The target is the eukaryotic small ribosomal subunit protein uS9.

Target sequence: MAEKAIESVQCFGRKKTAVAVTHCKRGRGLIKINGCPIELVEPEILRFKAVEPILLLGRQRFTGVDMRIRVKGGGHTSQIYAIRQSIAKALVAFYQKYVDEQSKKEIKDILVGYDRTLLVADPRRCEPKKFGGRGARARFQKSYR

Starting minibinder sequence: SREREIDAFWAAGLIYMRARALEAGDERRARTVKRAMREQAPYNSLIGFVVSNGLIDPLTRRMQRMLARGLSVEENNQRMMEEIMRLAQ

This is the structural model for those sequences.
Amino acid sequence: MAEKAIESVQCFGRKKTAVAVTHCKRGRGLIKINGCPIELVEPEILRFKAVEPILLLGRQRFTGVDMRIRVKGGGHTSQIYAIRQSIAKALVAFYQKYVDEQSKKEIKDILVGYDRTLLVADPRRCEPKKFGGRGARARFQKSYR
Amino acid sequence: SREREIDAFWAAGLIYMRARALEAGDERRARTVKRAMREQAPYNSLIGFVVSNGLIDPLTRRMQRMLARGLSVEENNQRMMEEIMRLAQ
């Protein structure tokens, strides 16, 4: 019987159809994107936009965790935004669960003060509504869900 | 060295973020980035160099000029990294 799990969280970032997942666990500051350590990724591959949470909070706030980031779906730009969100959410969640509330509030305030979409889905991006077709084939009734 | 290049990458990224904020007229974001640079100065020797030598605004203005020329983000970032490393020797 595993007693306590390794201190870890998993968070998702989304933009359009792109989805990024960040697995964040107690660690030594290793951050990987699709298997590549962030310090080894050439600047032309790693856009500053994708790592805005790290730029804003400073690398020093990440020295206690390891992050593995995987991204799929969407286009290149959408993936960058998905990665950006997943990193931000993962660090906040890890601090809330395993560090302390004051430290979590500090990082959350910095991120929200810069761009609230780092932590909250873009309000204008709603879950796609399913239409009952364009009315050409199937007329749906309001009592139908 | 590699450590110096990594420090330059983070310093250039912060300068880029501030320049983009000012280009968009978003002074709140620009101030947030400047504050982040000051907070990180003790932990990154090149950010520390930029902050302690009053270089945040001069380098931000240089980045703004590079962005106005339409150079790629990658080229702008590389040039800024090299400039910071050169100034700090």
């Amino acid at each position: 019987m595993a007693e306590k799990a390794i201190e870890s969280v998993q968070c998702f970032g989304r933009k359009k159809t792109a989805v990024a997942v960040t697995h964040c666990k107690r660690g030594r500051g290793l951050i990987k994107i699709n298997g590549c350590p962030i310090e080894l990724v050439e600047p032309e591959i790693l856009r500053f936009k994708a790592v805005e949470p790290i730029l804003l909070l400073g690398r020093q706030r990440f020295t206690g965790v390891d992050m593995r980031i995987r991204v799929k779906g969407g286009g290149h730009t959408s993936q960058i935004y998905a990665i950006r969100q997943s990193i931000a959410k993962a660090l906040v969640a890890f601090y809330q669960k395993y560090v302390d509330e004051q430290s979590k509030k500090e990082i959350k305030d910095i991120l929200v003060g810069y761009d609230r979409t780092l932590l909250v889905a873009d309000p204008r991006r709603c879950e796609p509504k399913k239409f009952g077709g364009r009315g050409a084939r199937a007329r749906f009734q309001k009592s139908y869900r | 060295s590699r450590e110096r290049e990594i420090d330059a990458f983070w310093a250039a990224g912060l300068i880029y973020m501030r320049a983009r904020a000012l280009e968009a007229g978003d002074e709140r974001r620009a101030r947030t980035v400047k504050r982040a640079m000051r907070e990180q100065a003790p932990y990154n020797s090149l950010i520390g160099f930029v902050v302690s030598n009053g270089l945040i605004d001069p380098l931000t203005r240089r980045m703004q000029r590079m962005l106005a020329r339409g150079l790629s983000v990658e080229e702008n970032n590389q040039r800024m990294m090299e400039e910071i490393m050169r100034l700090a020797q």

All structures and outcomes here are computed predictions rather than measurements.

## Variant 1: R29F

The predicted binding outlook for R29F is strongly negative. Arg29, in binder helix 2, lies against target Tyr114, hydrogen-bonds to its backbone and forms a salt bridge with target Asp115. Phenylalanine keeps only the packing on Tyr114, and binder Thr32 loses contact with that residue. An aromatic ring apparently cannot make up for the polar bonds.

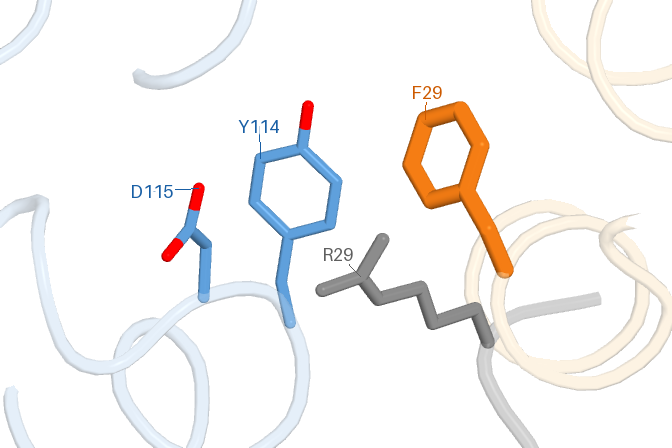
R29F beside target Tyr114 and Asp115, with the old side chain gray, the new one orange and target residues blue. Here and below, any dashes link polar atoms that lie close in one sampled model; the text goes by what most predictions agree on, which may be fewer bonds.

## Variant 2: L14H

Relative to the current lead, still the starting design, L14H is predicted to be very detrimental to binding. Leu14 in binder helix 1 rests on target Leu55. Histidine keeps that contact and adds a hydrogen bond to the Leu55 backbone. Elsewhere, binder Trp10 reaches target Glu39, while the binder's own Glu39 loses its salt bridge to target Arg61. The new bond may not repay the cost of placing a polar ring against a hydrophobic surface.

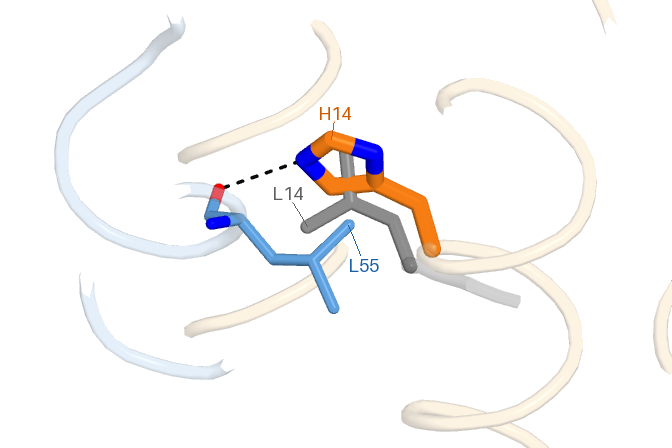
L14H beside target Leu55.

## Variant 3: M17A and Q40M

Together, M17A and Q40M are expected to lower affinity sharply. Met17 in binder helix 1 nestles among target Glu52, Leu55, Leu56 and Tyr114, while Gln40 in binder helix 2 hydrogen-bonds to the backbone of Leu55 and Leu56. The variant cannot be placed reliably on the target. Alanine lacks the bulk and methionine the hydrogen-bond donor, so either mutation could be responsible.

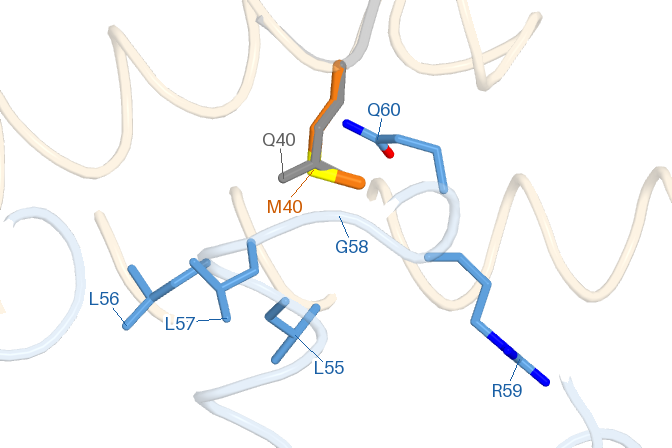
Q40M laid onto the earlier design's pose, with target residues Leu55 through Gln60.

## Variant 4: R2W and Q40D

The predicted effect of R2W with Q40D is strongly negative. Arg2 in binder helix 1 only grazes target Glu39 and Leu40, and the variant has no dependable binding geometry. Aspartate cannot donate the hydrogen bonds that binder Gln40 offers the target backbone, making Q40D the more plausible cause, although it is not tested alone.

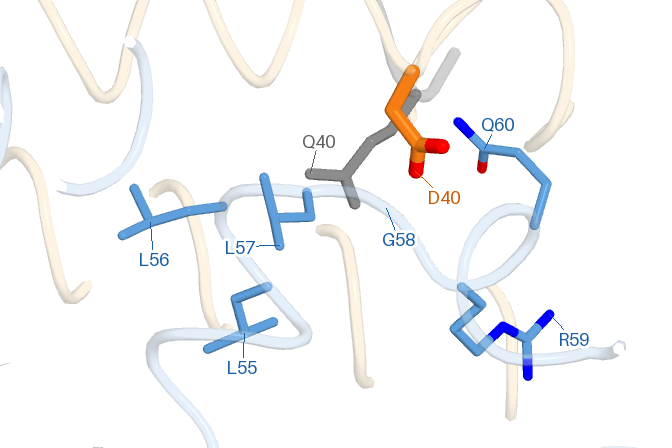
Q40D with target residues Leu55 through Gln60.

## Variant 5: E39S

I'd call E39S a predicted loss for binding. Glu39 in binder helix 2 pairs with target Arg61, whereas the short, uncharged serine merely brushes target Gln60. The mutation seems to give up a salt bridge without supplying anything in exchange.

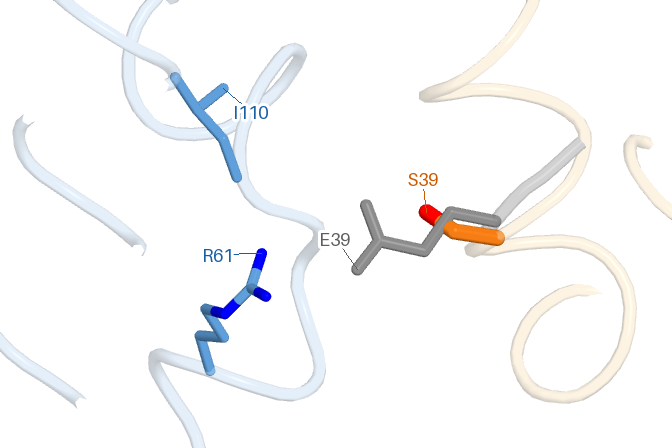
E39S with target Arg61 and Ile110.

## Variant 6: S45P and V73L

With S45P and V73L, binding is predicted to get stronger. Position 45 in binder helix 3 makes no lasting target contact before or after. In helix 5, Val73 makes none either, but the longer leucine reaches target Ile45 and Phe48. Binder Glu3 also gains a salt bridge to target Arg59, and binder Trp10 a hydrogen bond to the backbone of target Leu55. The added hydrophobic packing is a plausible explanation, though proline may contribute. Both mutations enter the current lead.

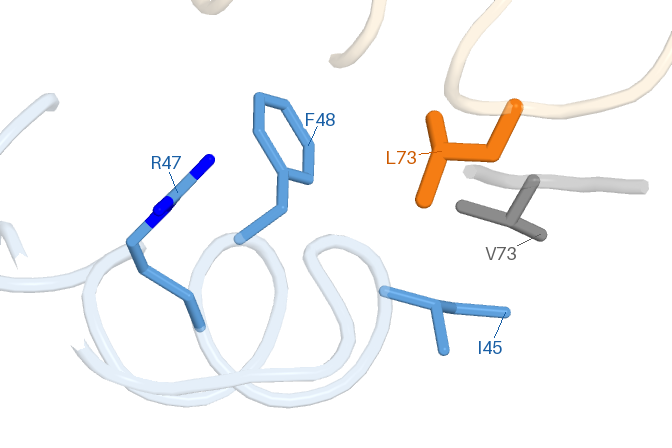
V73L with target Ile45, Arg47 and Phe48.

## Variant 7: S52R

For S52R, the computed binding outlook is neutral. Neither serine nor arginine at this site in binder helix 3 steadily engages the target, which probably explains why the added size and charge matter little. The mutation is not retained.

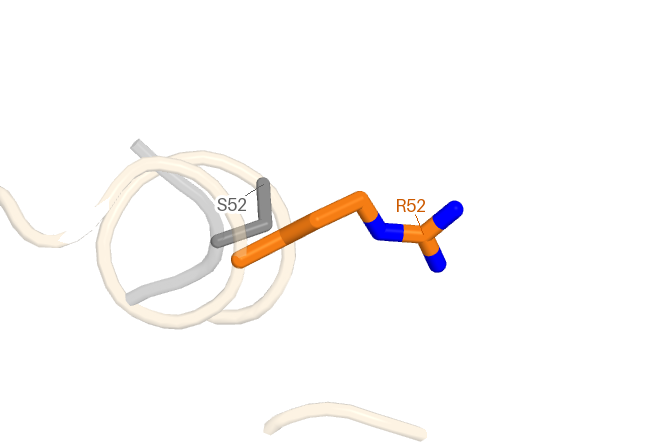
S52R, with no target residue near enough to be drawn.

## Variant 8: D7S and M17D

Compared with the current lead, D7S with M17D is predicted to be very harmful to binding. In binder helix 1, Ser7 loses the faint contact that Asp7 has with target Arg59. Asp17 leaves methionine's largely hydrophobic site and, in a different pose, meets target Gly58 and hydrogen-bonds to the backbone of Arg59 and Gln60. The rearrangement suggests that the original site does not accommodate a charge.

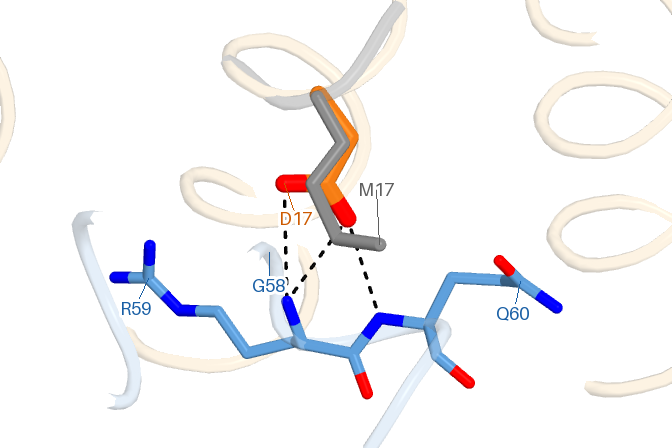
M17D with target Gly58, Arg59 and Gln60, the old binder laid onto the new pose.

## Variant 9: R28I and R29K

R28I and R29K in binder helix 2 are expected to reduce affinity greatly. Ile28 gives up a hydrogen bond to the backbone of target Val112 and only skims Gly113. Lys29 still rests on target Tyr114 but loses both the backbone bond and the Asp115 salt bridge. The recently gained bonds of binder Glu3 and Trp10 disappear too. Positive charge alone seems not to reproduce arginine's bonding, though the two mutations cannot be separated.

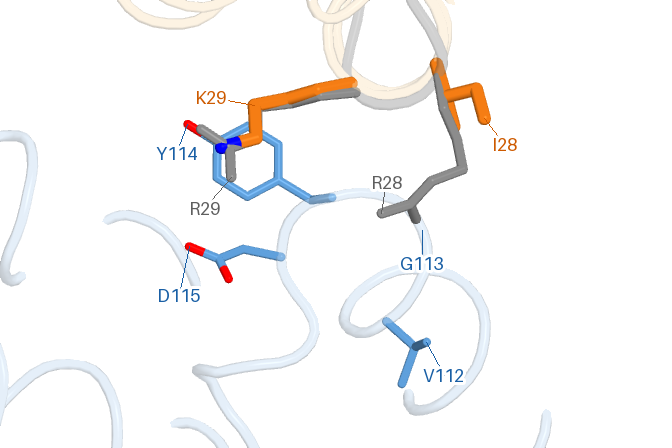
R29K and R28I with target Val112, Gly113, Tyr114 and Asp115.

## Variant 10: E39I

The computed effect of E39I on binding is positive. Isoleucine trades the salt bridge with target Arg61 for light contact with Arg61 and Ile110, while binder Ile6 and Phe9 gain packing against target Arg59 and Leu55, respectively. Serine also removes the bridge and fares worse, so the benefit may come from nonpolar bulk or a subtly better seating of the binder. E39I joins the current lead.

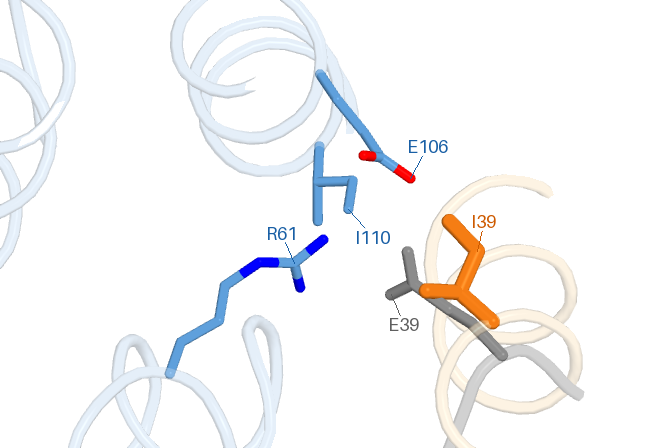
E39I with target Arg61, Glu106 and Ile110.

## Variant 11: R35K and N77G

I'd call R35K with N77G a setback for predicted binding. Arg35 in binder helix 2 and Asn77 in helix 5 have only glancing contacts, with target Asp109 and Phe48 respectively, and both vanish. Such small losses hardly explain the result, though glycine may also destabilize its helix.

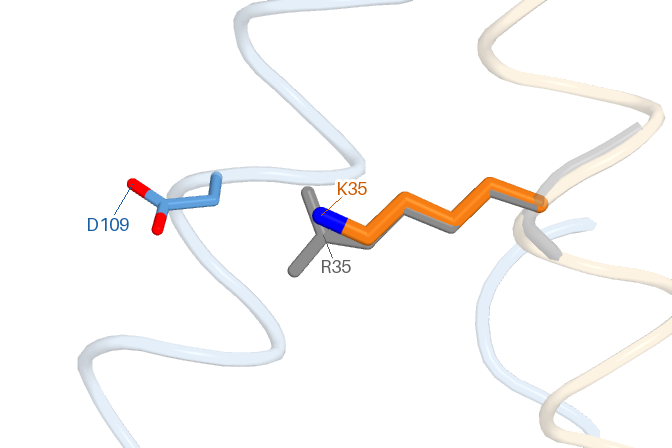
R35K with target Asp109.

## Variant 12: Y43A

With Y43A, binding is expected to become neither stronger nor weaker. Tyr43 in binder helix 2 leans on target Gln60, and alanine maintains the contact, so the ring appears dispensable. The current lead keeps its tyrosine.

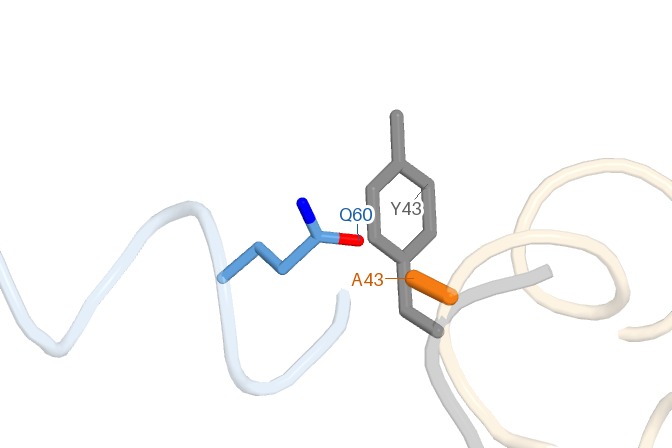
Y43A with target Gln60.

## Variant 13: W10L and R29Y

The predicted binding outlook for W10L with R29Y is strongly negative. Trp10 in binder helix 1 covers target Ile54, Leu55, Gly58 and Arg59, while binder Arg29 bonds to the backbone of target Tyr114. No trustworthy pose emerges for the variant, perhaps because two separate anchors are disturbed at once.

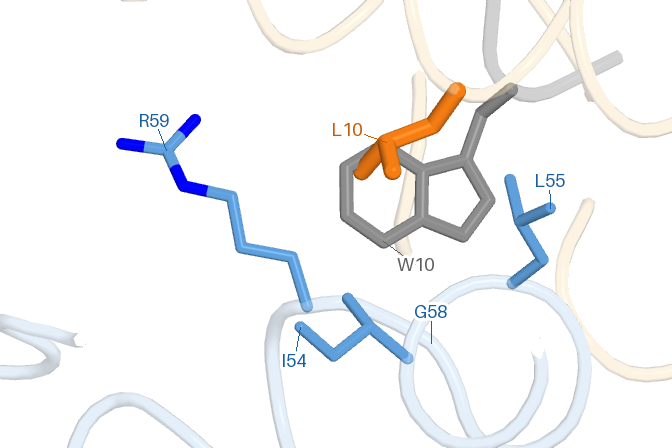
W10L with target Ile54, Leu55, Gly58 and Arg59.

## Variant 14: R29Y and E74N

Against the current lead, R29Y with E74N is modelled as highly detrimental to binding. Asn74 in binder helix 5 removes a negative charge near target Glu44 and hydrogen-bonds to the backbone of target Ile45. Binder Tyr29, however, touches target Tyr114 without bonding to its backbone. The pose shifts, and binder Glu3, Ile6 and Phe9 lose contacts. Since every variant replacing Arg29 fares much worse, R29Y is the likelier cause.

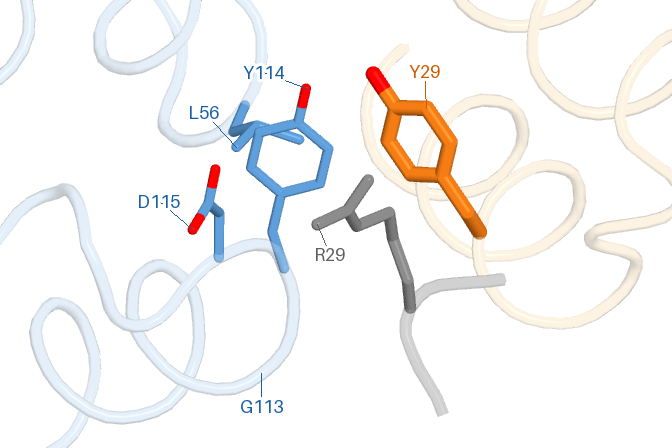
R29Y with target Leu56, Gly113, Tyr114 and Asp115.

## Variant 15: W10F and N77L

W10F and N77L in the binder are expected to raise affinity. Phe10 loses tryptophan's hydrogen bond but still covers target Ile54, Leu55, Gly58 and Arg59. Leu77 turns a marginal contact with target Phe48 into hydrophobic packing. In binder helix 2, Arg35 and Ala36 settle against target Ile110, Ala36 leaves target Leu56, and Ile39 meets target Glu106. The broader packing may account for the gain, though neither mutation can be credited alone. Both pass into the current lead.

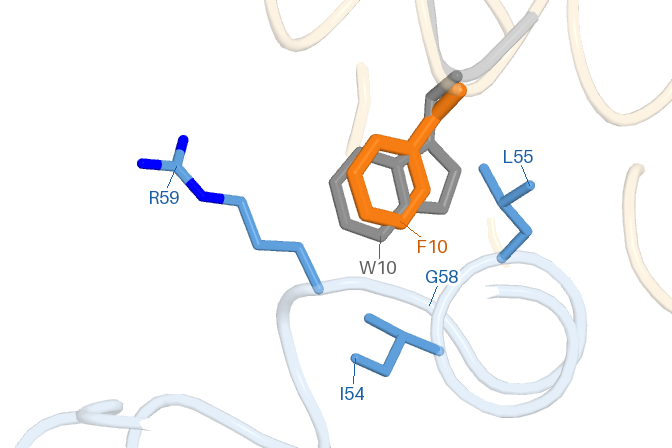
W10F with target Ile54, Leu55, Gly58 and Arg59.

## Variant 16: M17W

The modelled effect of M17W on binding is negative. Tryptophan contacts the same target residues as methionine: Phe48, Glu52, Leu55, Leu56 and Tyr114. Binder Phe9 gains contact with Phe48, but binder Ile39 and Leu73 lose target Glu106 and Glu44, respectively. A bulky, rigid ring may fit this central site only at the expense of the edges.

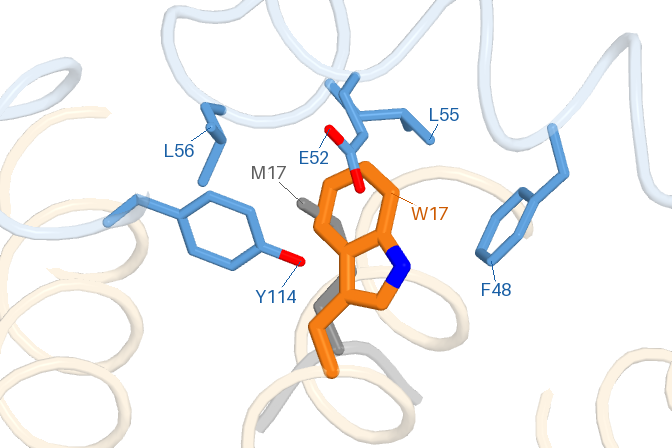
M17W with target Phe48, Glu52, Leu55, Leu56 and Tyr114.

## Variant 17: F10I and T32F

I'd call F10I with T32F a predicted loser for binding. Of phenylalanine's target partners, Ile10 keeps only Leu55. Thr32 in binder helix 2 fits against target Ile110, Gly113 and Tyr114 and bonds to the Gly113 backbone, whereas Phe32 retains only packing with Gly113. Binder Arg35, Ala36 and Ile39 lose contacts as well, although binder Asp7 gains a salt bridge to target Arg59 and binder Leu14 meets Leu55. The larger residue at 32 may hold helix 2 away from the target.

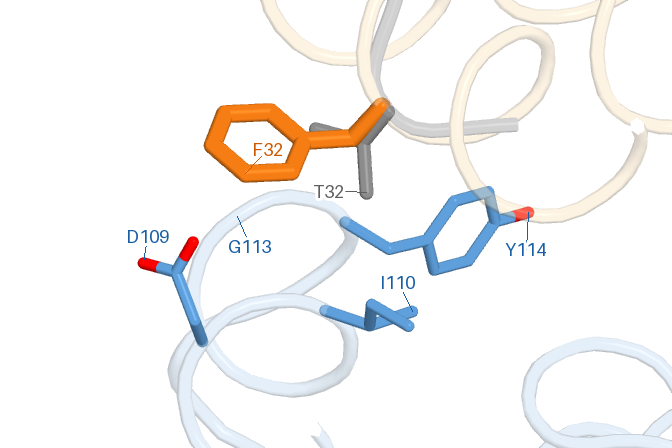
T32F with target Asp109, Ile110, Gly113 and Tyr114.

## Variant 18: F10I and G13S

The expected effect of F10I with G13S is that binding stays about the same. In binder helix 1, Ile10 keeps only target Arg59, and Met17 loses target Glu52. Ser13, however, sits against target Phe48 and Leu55, where glycine scarcely reaches Phe48. Serine may compensate for the lost ring, or F10I may simply cost little. Neither mutation is kept.

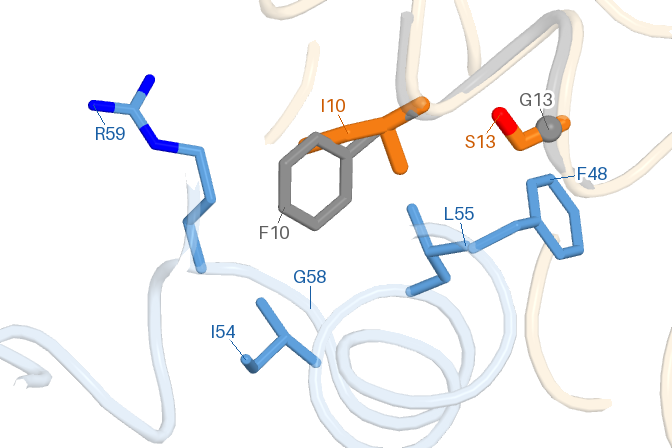
F10I and G13S with target Phe48, Ile54, Leu55, Gly58 and Arg59.

## What uS9 favors in a binder

The best design of the series is variant 15, which carries W10F, E39I, S45P, V73L and N77L. It is predicted to bind far better than the starting design, and its interface is modelled with confidence.

Final sequence: SREREIDAFFAAGLIYMRARALEAGDERRARTVKRAMRIQAPYNPLIGFVVSNGLIDPLTRRMQRMLARGLSLEENLQRMMEEIMRLAQ

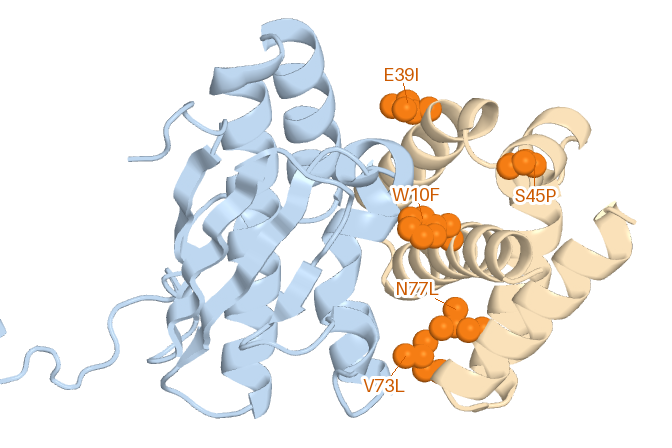
The whole final complex, with the target pale blue, the binder pale orange and side chains that differ from the start as orange spheres.

The predictions favor hydrophobic coverage of target Ile45, Phe48, Leu55 and Leu56. In the binder, this means a flexible methionine at 17, leucines at 73 and 77, and a large nonpolar residue at 10, where aromatic rings cover the most ground. Around this core, they favor binder side chains that hydrogen-bond to the target backbone: Arg29 to Tyr114, Thr32 to Gly113, and Gln40 to Leu55 and Leu56. At binder position 39, isoleucine is preferred to glutamate and both to serine, while positions 43 and 52 tolerate the changes tried.

The predictions argue against replacing binder Arg29, placing histidine at 14 or enlarging Met17 to tryptophan. With less certainty, because the evidence comes from paired mutations, they also disfavor a small or charged residue at 17, a bulky ring at 32 and the loss of Gln40.